Biochemist: This site on a YxcD family protein from Alicyclobacillus mixes charged side chains with exposed hydrophobic ones. How does a minibinder cover the greasy parts without stranding charges away from water?

The target is: MFGRNRRDFELSEPDIADACCDFIANRLGCMPQDVLVQLTFSDEDGFGAEITVRGIREKPMQQLDLIDAIQEYVADRDRFRGGDSGVTHVELQFAEHRGVYAIVQFL

The starting binder is: MSSEEVLIERLKRYYERVKAYRDVEDVDEEVIKFFIEMVKNAEIYMKKLEEEMDELSEETREKVKEEFKQFNELKKEVTEDLLRRLKEKENQ

Here is the predicted structure of the unmutated complex.
């Protein structure tokens, strides 16, 4: 069998930011438009996000939070459904020309 | 949700991710690799939480210990299931 990724797709930096807004809004009980997200990447800490809600700095998201947010985001949107299990694998990536993006696979 | 409730919810999310691998239809070596990576990430979080355990209320500490126990039992069960299913596929 060919060893290619049949059901992967990419989320852009704006898509990931949207996922983070939804994630934070759901947990704080505010609107997604109240949430400001700045995605971060460093060699020491990996991927993350600085979070501001209605002008107040909140606890930053760490890499596992980003993965959680992306998995919730794709699960809530019918256009991403690609497998019976609903299990996803998420790989966060950074490229100088693209910024932060994610590869999502349905297993 | 309080800060301690967030910790418990996060552990429950990791448990559900392990559990969901039971439903993967086509198990191959890549699925096993992804499962191992996901378990490793969950265990990194659990270890950090274990180091901070004394700062939690007694009630939350007991809940965390129970979640660790259930995660480890499920992890063992799902690992064995995935390996068995991979072996069965290779013998066909």
């Amino acid at each position: 069998m060919f060893g290619r990724n049949r059901r992967d797709f990419e989320l852009s930096e704006p898509d990931i930011a949207d996922a983070c807004c939804d994630f934070i809004a759901n947990r704080l009980g505010c609107m997604p438009q109240d949430v400001l997200v700045q995605l971060t990447f460093s060699d020491e800490d990996g991927f993350g996000a600085e979070i501001t809600v209605r002008g107040i700095r909140e606890k930053p998201m760490q890499q596992l939070d980003l993965i959680d947010a992306i998995q919730e985001y794709v699960a809530d949107r019918d256009r991403f459904r690609g497998g019976d299990s609903g299990v996803t694998h998420v790989e966060l990536q950074f490229a100088e020309h693209r910024g932060v993006y994610a590869i999502v696979q349905f297993l | 949700m309080s800060s301690e409730e967030v910790l418990i919810e996060r552990l429950k999310r990791y448990y559900e991710r392990v559990k969901a691998y039971r439903d993967v239809e086509d198990v191959d070596e890549e699925v096993i690799k992804f499962f191992i990576e996901m378990v490793k990430n969950a265990e990194i979080y659990m270890k950090k939480l274990e180091e901070e355990m004394d700062e939690l209320s007694e009630e939350t500490r007991e809940k965390v210990k129970e979640e660790f126990k259930q995660f480890n039992e499920l992890k063992k069960e799902v690992t064995e299931d995935l390996l068995r299913r991979l072996k069965e596929k290779e013998n066909q």

Structural biologist: All structures here are predicted, and every change in binding is computed from the modelled interface, not measured.

Biochemist: The first step mutates the binder's helix 1: R13→Y and D23→F. What happens?

Structural biologist: A large predicted gain, making this the running best. R13 sits near the target's like-charged R27, whereas Y13 grazes target Q71 and E72. Binder position 23 keeps touching target S85 but sheds its charge. Reduced repulsion may contribute, though neither mutation is tested alone.

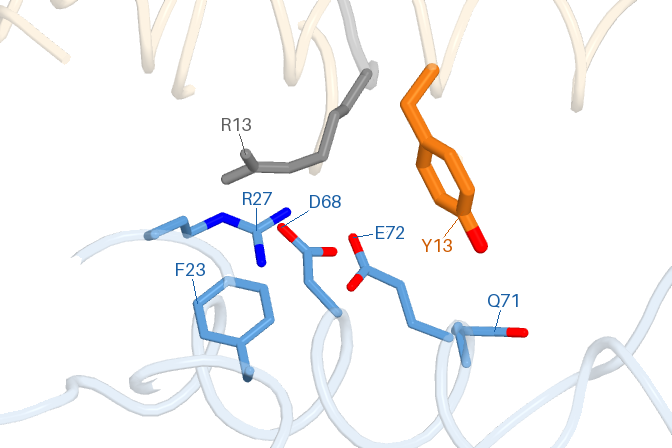
R13→Y near target R27, Q71 and E72, with the old side chain gray, the new orange and target residues blue. Dashes in these pictures mark polar contacts in a single prediction; only those that persist from model to model count as bonds in the text.

Biochemist: What about V6→W and A20→K, in the same helix?

Structural biologist: Computed binding goes up, and both carry forward. V6 has no steady partner, while tryptophan's broad ring reaches target F23 and R27, plausibly burying more surface. K20, like the alanine, only skims the target loop around V87.

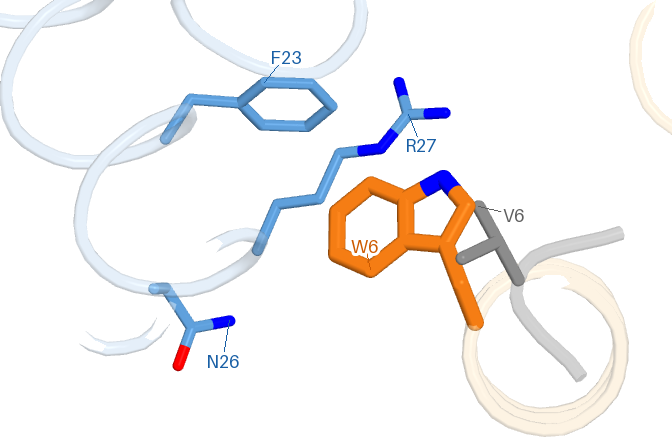
V6→W beside target F23, N26 and R27.

Biochemist: And Y13→R with F23→E?

Structural biologist: A large predicted loss. The binder shifts, and position 13 leaves target E72 to pair with D65 and D68, close to the repelling R27. Binder E23 only brushes target S85, and binder R10 loses its salt bridges to target D68 and E72.

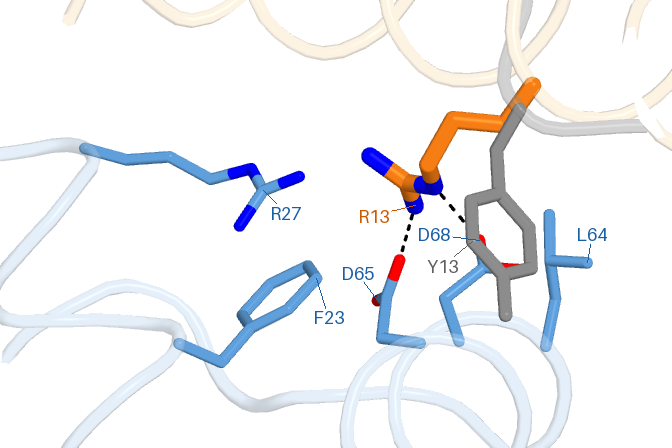
Y13→R near target R27, D65 and D68, with the old binder laid onto the new pose.

Biochemist: Suppose Y13→R comes with K20→A.

Structural biologist: That is expected to hurt badly. R13 pairs with target E72 but lies near target R27, while A20 grazes target V87. The binder shifts again, and its R10 and Y14 lose their bonds to target D68.

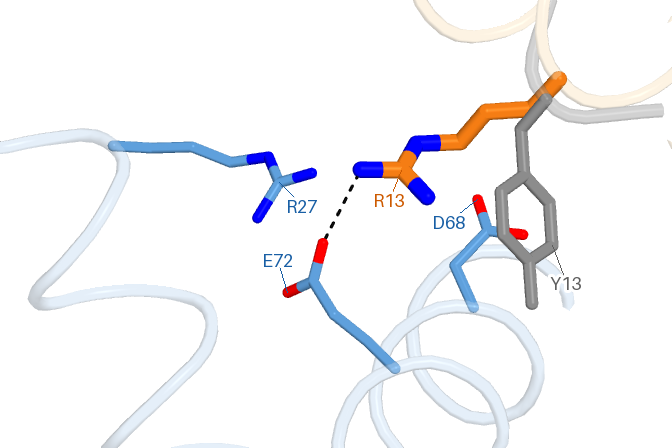
Y13→R near target R27, D68 and E72, with the old binder laid onto the new pose.

Biochemist: How do Y21→F and, in helix 2, M38→A fare?

Structural biologist: Computed binding goes down sharply. The ring at 21 keeps target V87 but loses L107. Neither residue at 38 steadily touches the target, so methionine may instead support the binder's fold.

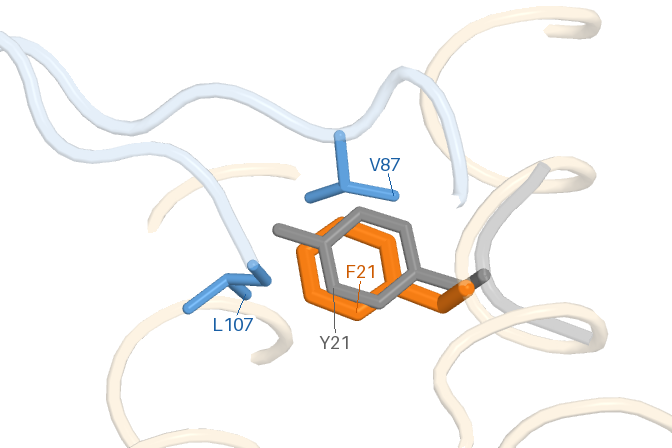
Y21→F beside target V87 and L107.

Biochemist: What of W6→Y, V24→P, E25→D and F34→Q?

Structural biologist: A large predicted loss, with no reliable placement to show new contacts. Previously, W6 rests on target F23 and R27, loop residue V24 on target V87 and L107, and F34 on target H89, Q105 and L107; E25 lies near target D84. Lost hydrophobic cover or a proline-constrained loop could be responsible.

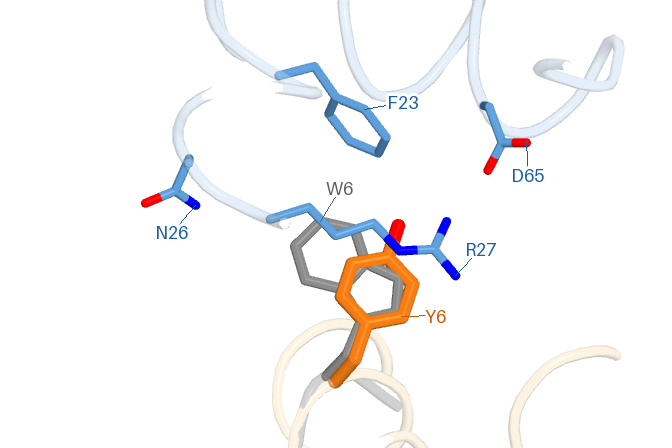
W6→Y near target F23 and R27, with the variant laid onto the earlier pose.

Biochemist: And Y14→E with F34→Y?

Structural biologist: Computed binding falls steeply, and the docking is uncertain. Y14 hydrogen-bonds to target D68, so glutamate there would probably face a like charge. Tyrosine at 34 adds a hydroxyl that may be costly to bury near target L107.

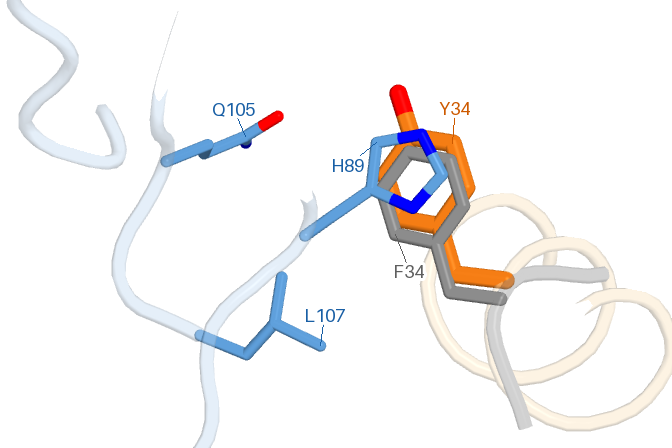
F34→Y beside target H89, Q105 and L107.

Biochemist: What does pairing K20→A with Y21→F do?

Structural biologist: Predicted binding is about level, so the running best stays. Position 20 still skims the target loop, and F21 retains target V87 and L107. The hydroxyl seems dispensable, which casts suspicion on M38→A in the earlier step.

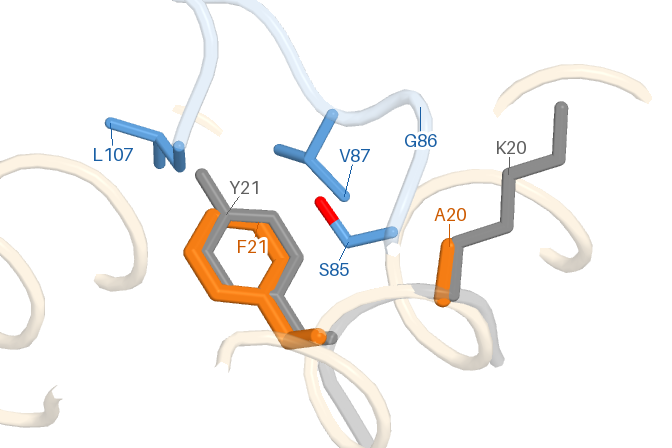
Y21→F and K20→A near target S85, G86, V87 and L107.

Biochemist: How about R10→H and Y14→R?

Structural biologist: They are expected to hurt greatly, and the binder has no dependable position. R10's salt bridges reach target D68 and E72, which a shorter, mostly neutral histidine is unlikely to match. The tyrosine ring lying against target D68 also goes.

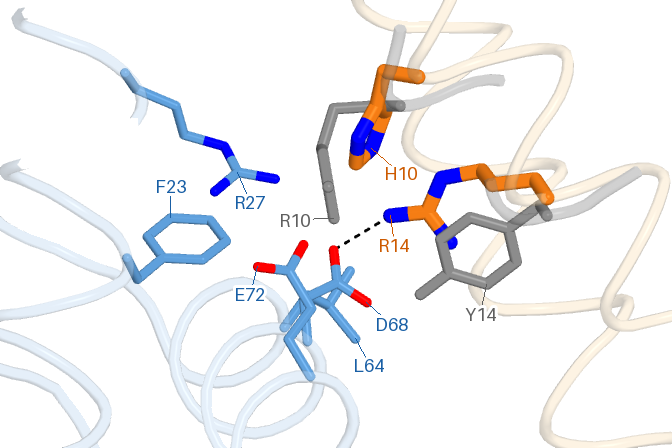
R10→H and Y14→R near target L64, D68 and E72.

Biochemist: Take R10→K with E37→K, I44→M and Y45→F in helix 2.

Structural biologist: A large predicted loss, with the new contacts uncertain. Beforehand, E37 grazes target H89, I44 and Y45 cover target L64, and Y45 hydrogen-bonds to target D68, which phenylalanine cannot do. Lysine preserves R10's charge but changes its bonding geometry. No single culprit emerges.

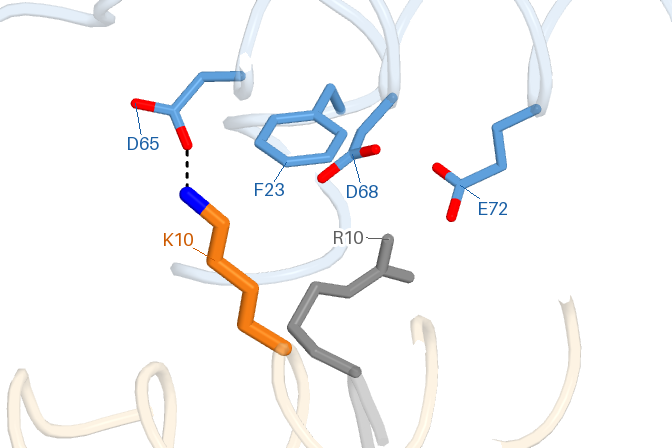
R10→K near target D65, D68 and E72.

Biochemist: What follows from Y13→K and V24→F?

Structural biologist: Computed binding goes far down. K13 forms a salt bridge with target E72, and F24 keeps valine's partners, target V87 and L107. However, binder F23 leaves target S85, and binder D26 loses its backbone hydrogen bond to target R6. Perhaps the larger ring displaces the binder's loop.

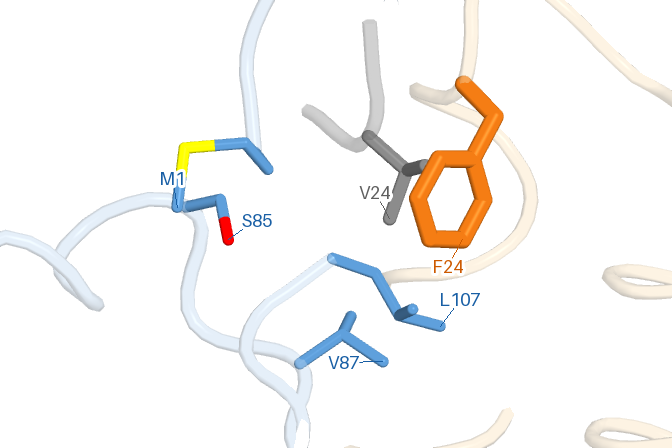
V24→F beside target S85, V87 and L107.

Biochemist: And E37→A with K89→Y, in helix 3?

Structural biologist: A predicted loss. A37 still grazes target H89, and Y89 removes a like charge near target R4 without finding a steady partner. These contacts don't explain the decline.

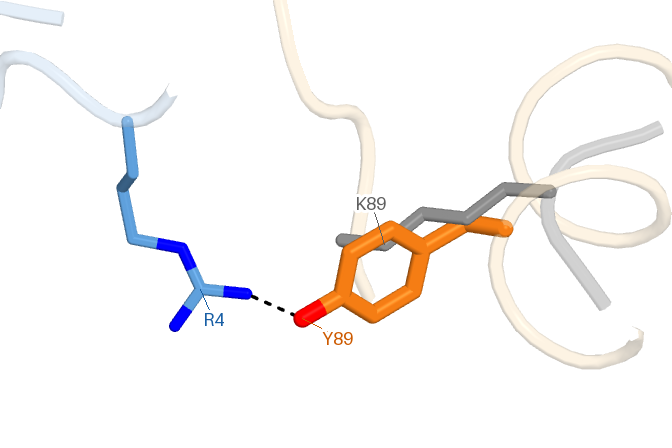
K89→Y with target R4.

Biochemist: What about R10→A, Y21→F, D26→L and D28→E?

Structural biologist: Together they are expected to hurt severely, leaving no trustworthy arrangement. Alanine cannot replace R10's salt bridges. In the binder's loop, D26 originally touches target R4 and R6, and D28 pairs with that R6, so both charged regions may suffer. Y21→F appears tolerable elsewhere.

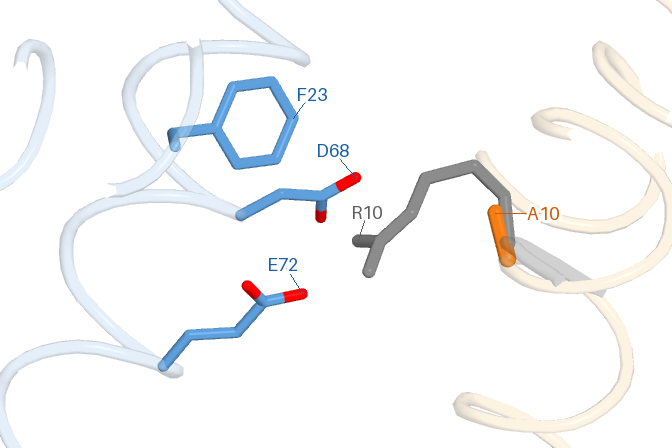
R10→A near target D68 and E72, with the variant laid onto the earlier pose.

Biochemist: Suppose the mutations are Y13→R, Y21→F, E30→I and K40→Q.

Structural biologist: A predicted gain, and this becomes the running best. R13 adds salt bridges to target D68 and E72, where tyrosine simply leans on E72. F21 keeps target V87 but not L107, I30 gives up a salt bridge to target R6, and position 40 still has no steady contact. Unlike earlier arginines at 13, this one avoids target R27, which may matter, though the credit cannot be divided.

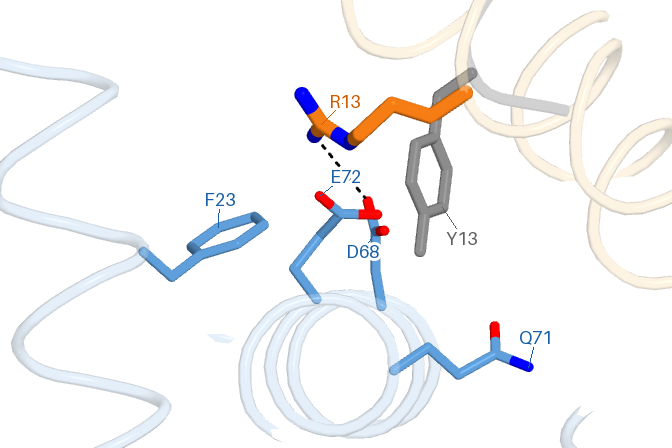
Y13→R beside target D68, Q71 and E72.

Biochemist: How do W6→V, K20→A, F21→Y and F23→D fare?

Structural biologist: Computed binding drops sharply. V6 loses target F23 and R27, and A20 loses target G86. Y21 regains target L107 and D23 still meets target S85, but binder R13 is again near target R27. The result fits a role for tryptophan without isolating it.

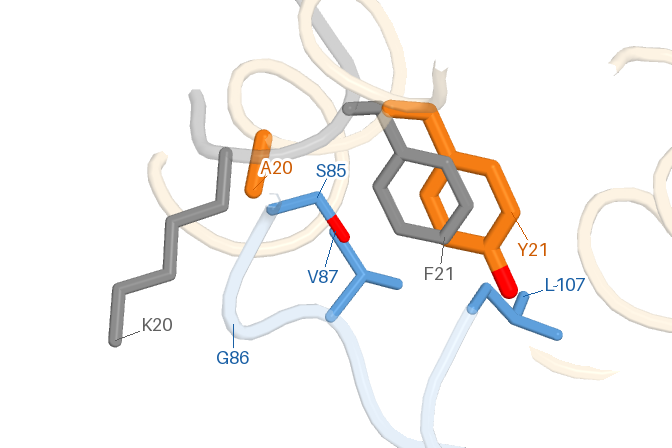
F21→Y and K20→A near target G86, V87 and L107.

Biochemist: And R17→V with F23→L?

Structural biologist: A large predicted loss. R17, in helix 1, pairs with target D68 and E72 and hydrogen-bonds to Q71; valine merely brushes target V87. L23 preserves the contact with target S85, so losing arginine is the likelier cause.

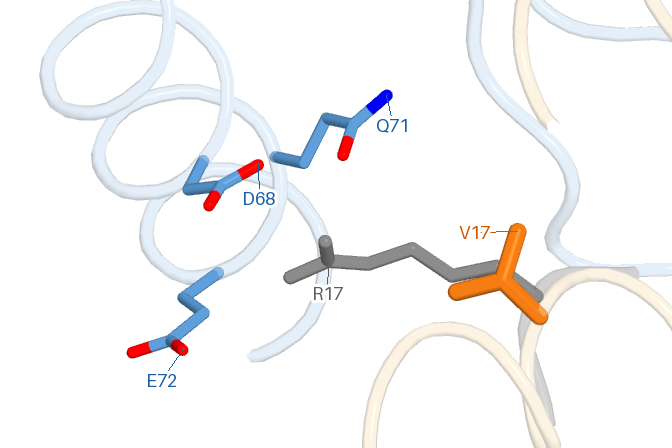
R17→V near target D68, Q71 and E72.

Biochemist: What of W6→Q, R13→D, F34→G and E37→L?

Structural biologist: They are expected to hurt heavily. Q6 trades ring contact for a hydrogen bond to target R27's backbone. D13 replaces salt bridges with a like charge near target E72. G34 scarcely reaches target H89 and L107, while L37 rests against H89 instead of hydrogen-bonding to it.

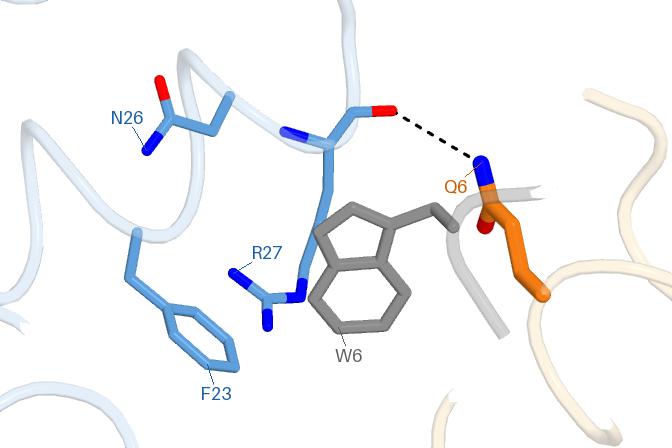
W6→Q beside target F23, N26 and R27.

Biochemist: Which design is best overall?

Structural biologist: The one carrying V6→W, A20→K, Y21→F, D23→F, E30→I and K40→Q, with R13 restored. It shows a large predicted gain over the start, and its interface is confidently modelled.

Its sequence is: MSSEEWLIERLKRYYERVKKFRFVEDVDEIVIKFFIEMVQNAEIYMKKLEEEMDELSEETREKVKEEFKQFNELKKEVTEDLLRRLKEKENQ

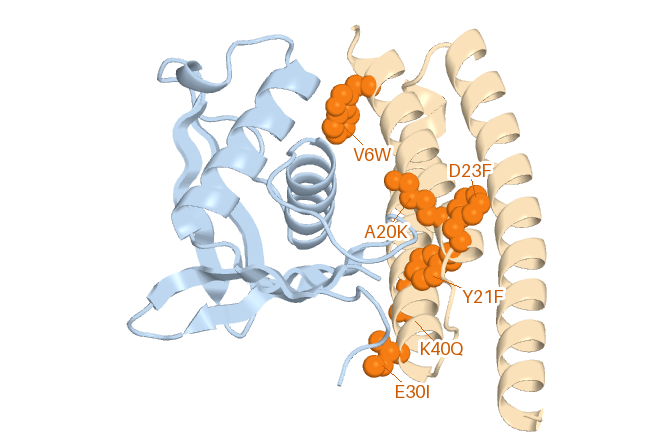
The final complex, with the target pale blue, the binder pale orange and side chains differing from the start as orange spheres.

Biochemist: So what does this target want from a binder?

Structural biologist: The predictions favor arginines at binder positions 10 and 17, facing the target's acidic D65, D68 and E72. Position 13 can take tyrosine, or arginine when it stays clear of target R27.

Around that charged center they favor hydrophobic cover: W6 over target F23 and R27, an aromatic ring at 21 and a compact V24 against target V87, phenylalanine at 23 by target S85, F34 across target H89, Q105 and L107, and I44 on target L64. An acidic binder loop complements target R6.

They disfavor acids at binder positions 13, 14 and 23, replacing R10, R17 or F34, adding bulk at 24, and probably trimming M38. Because the mutations come in groups, each preference remains an inference.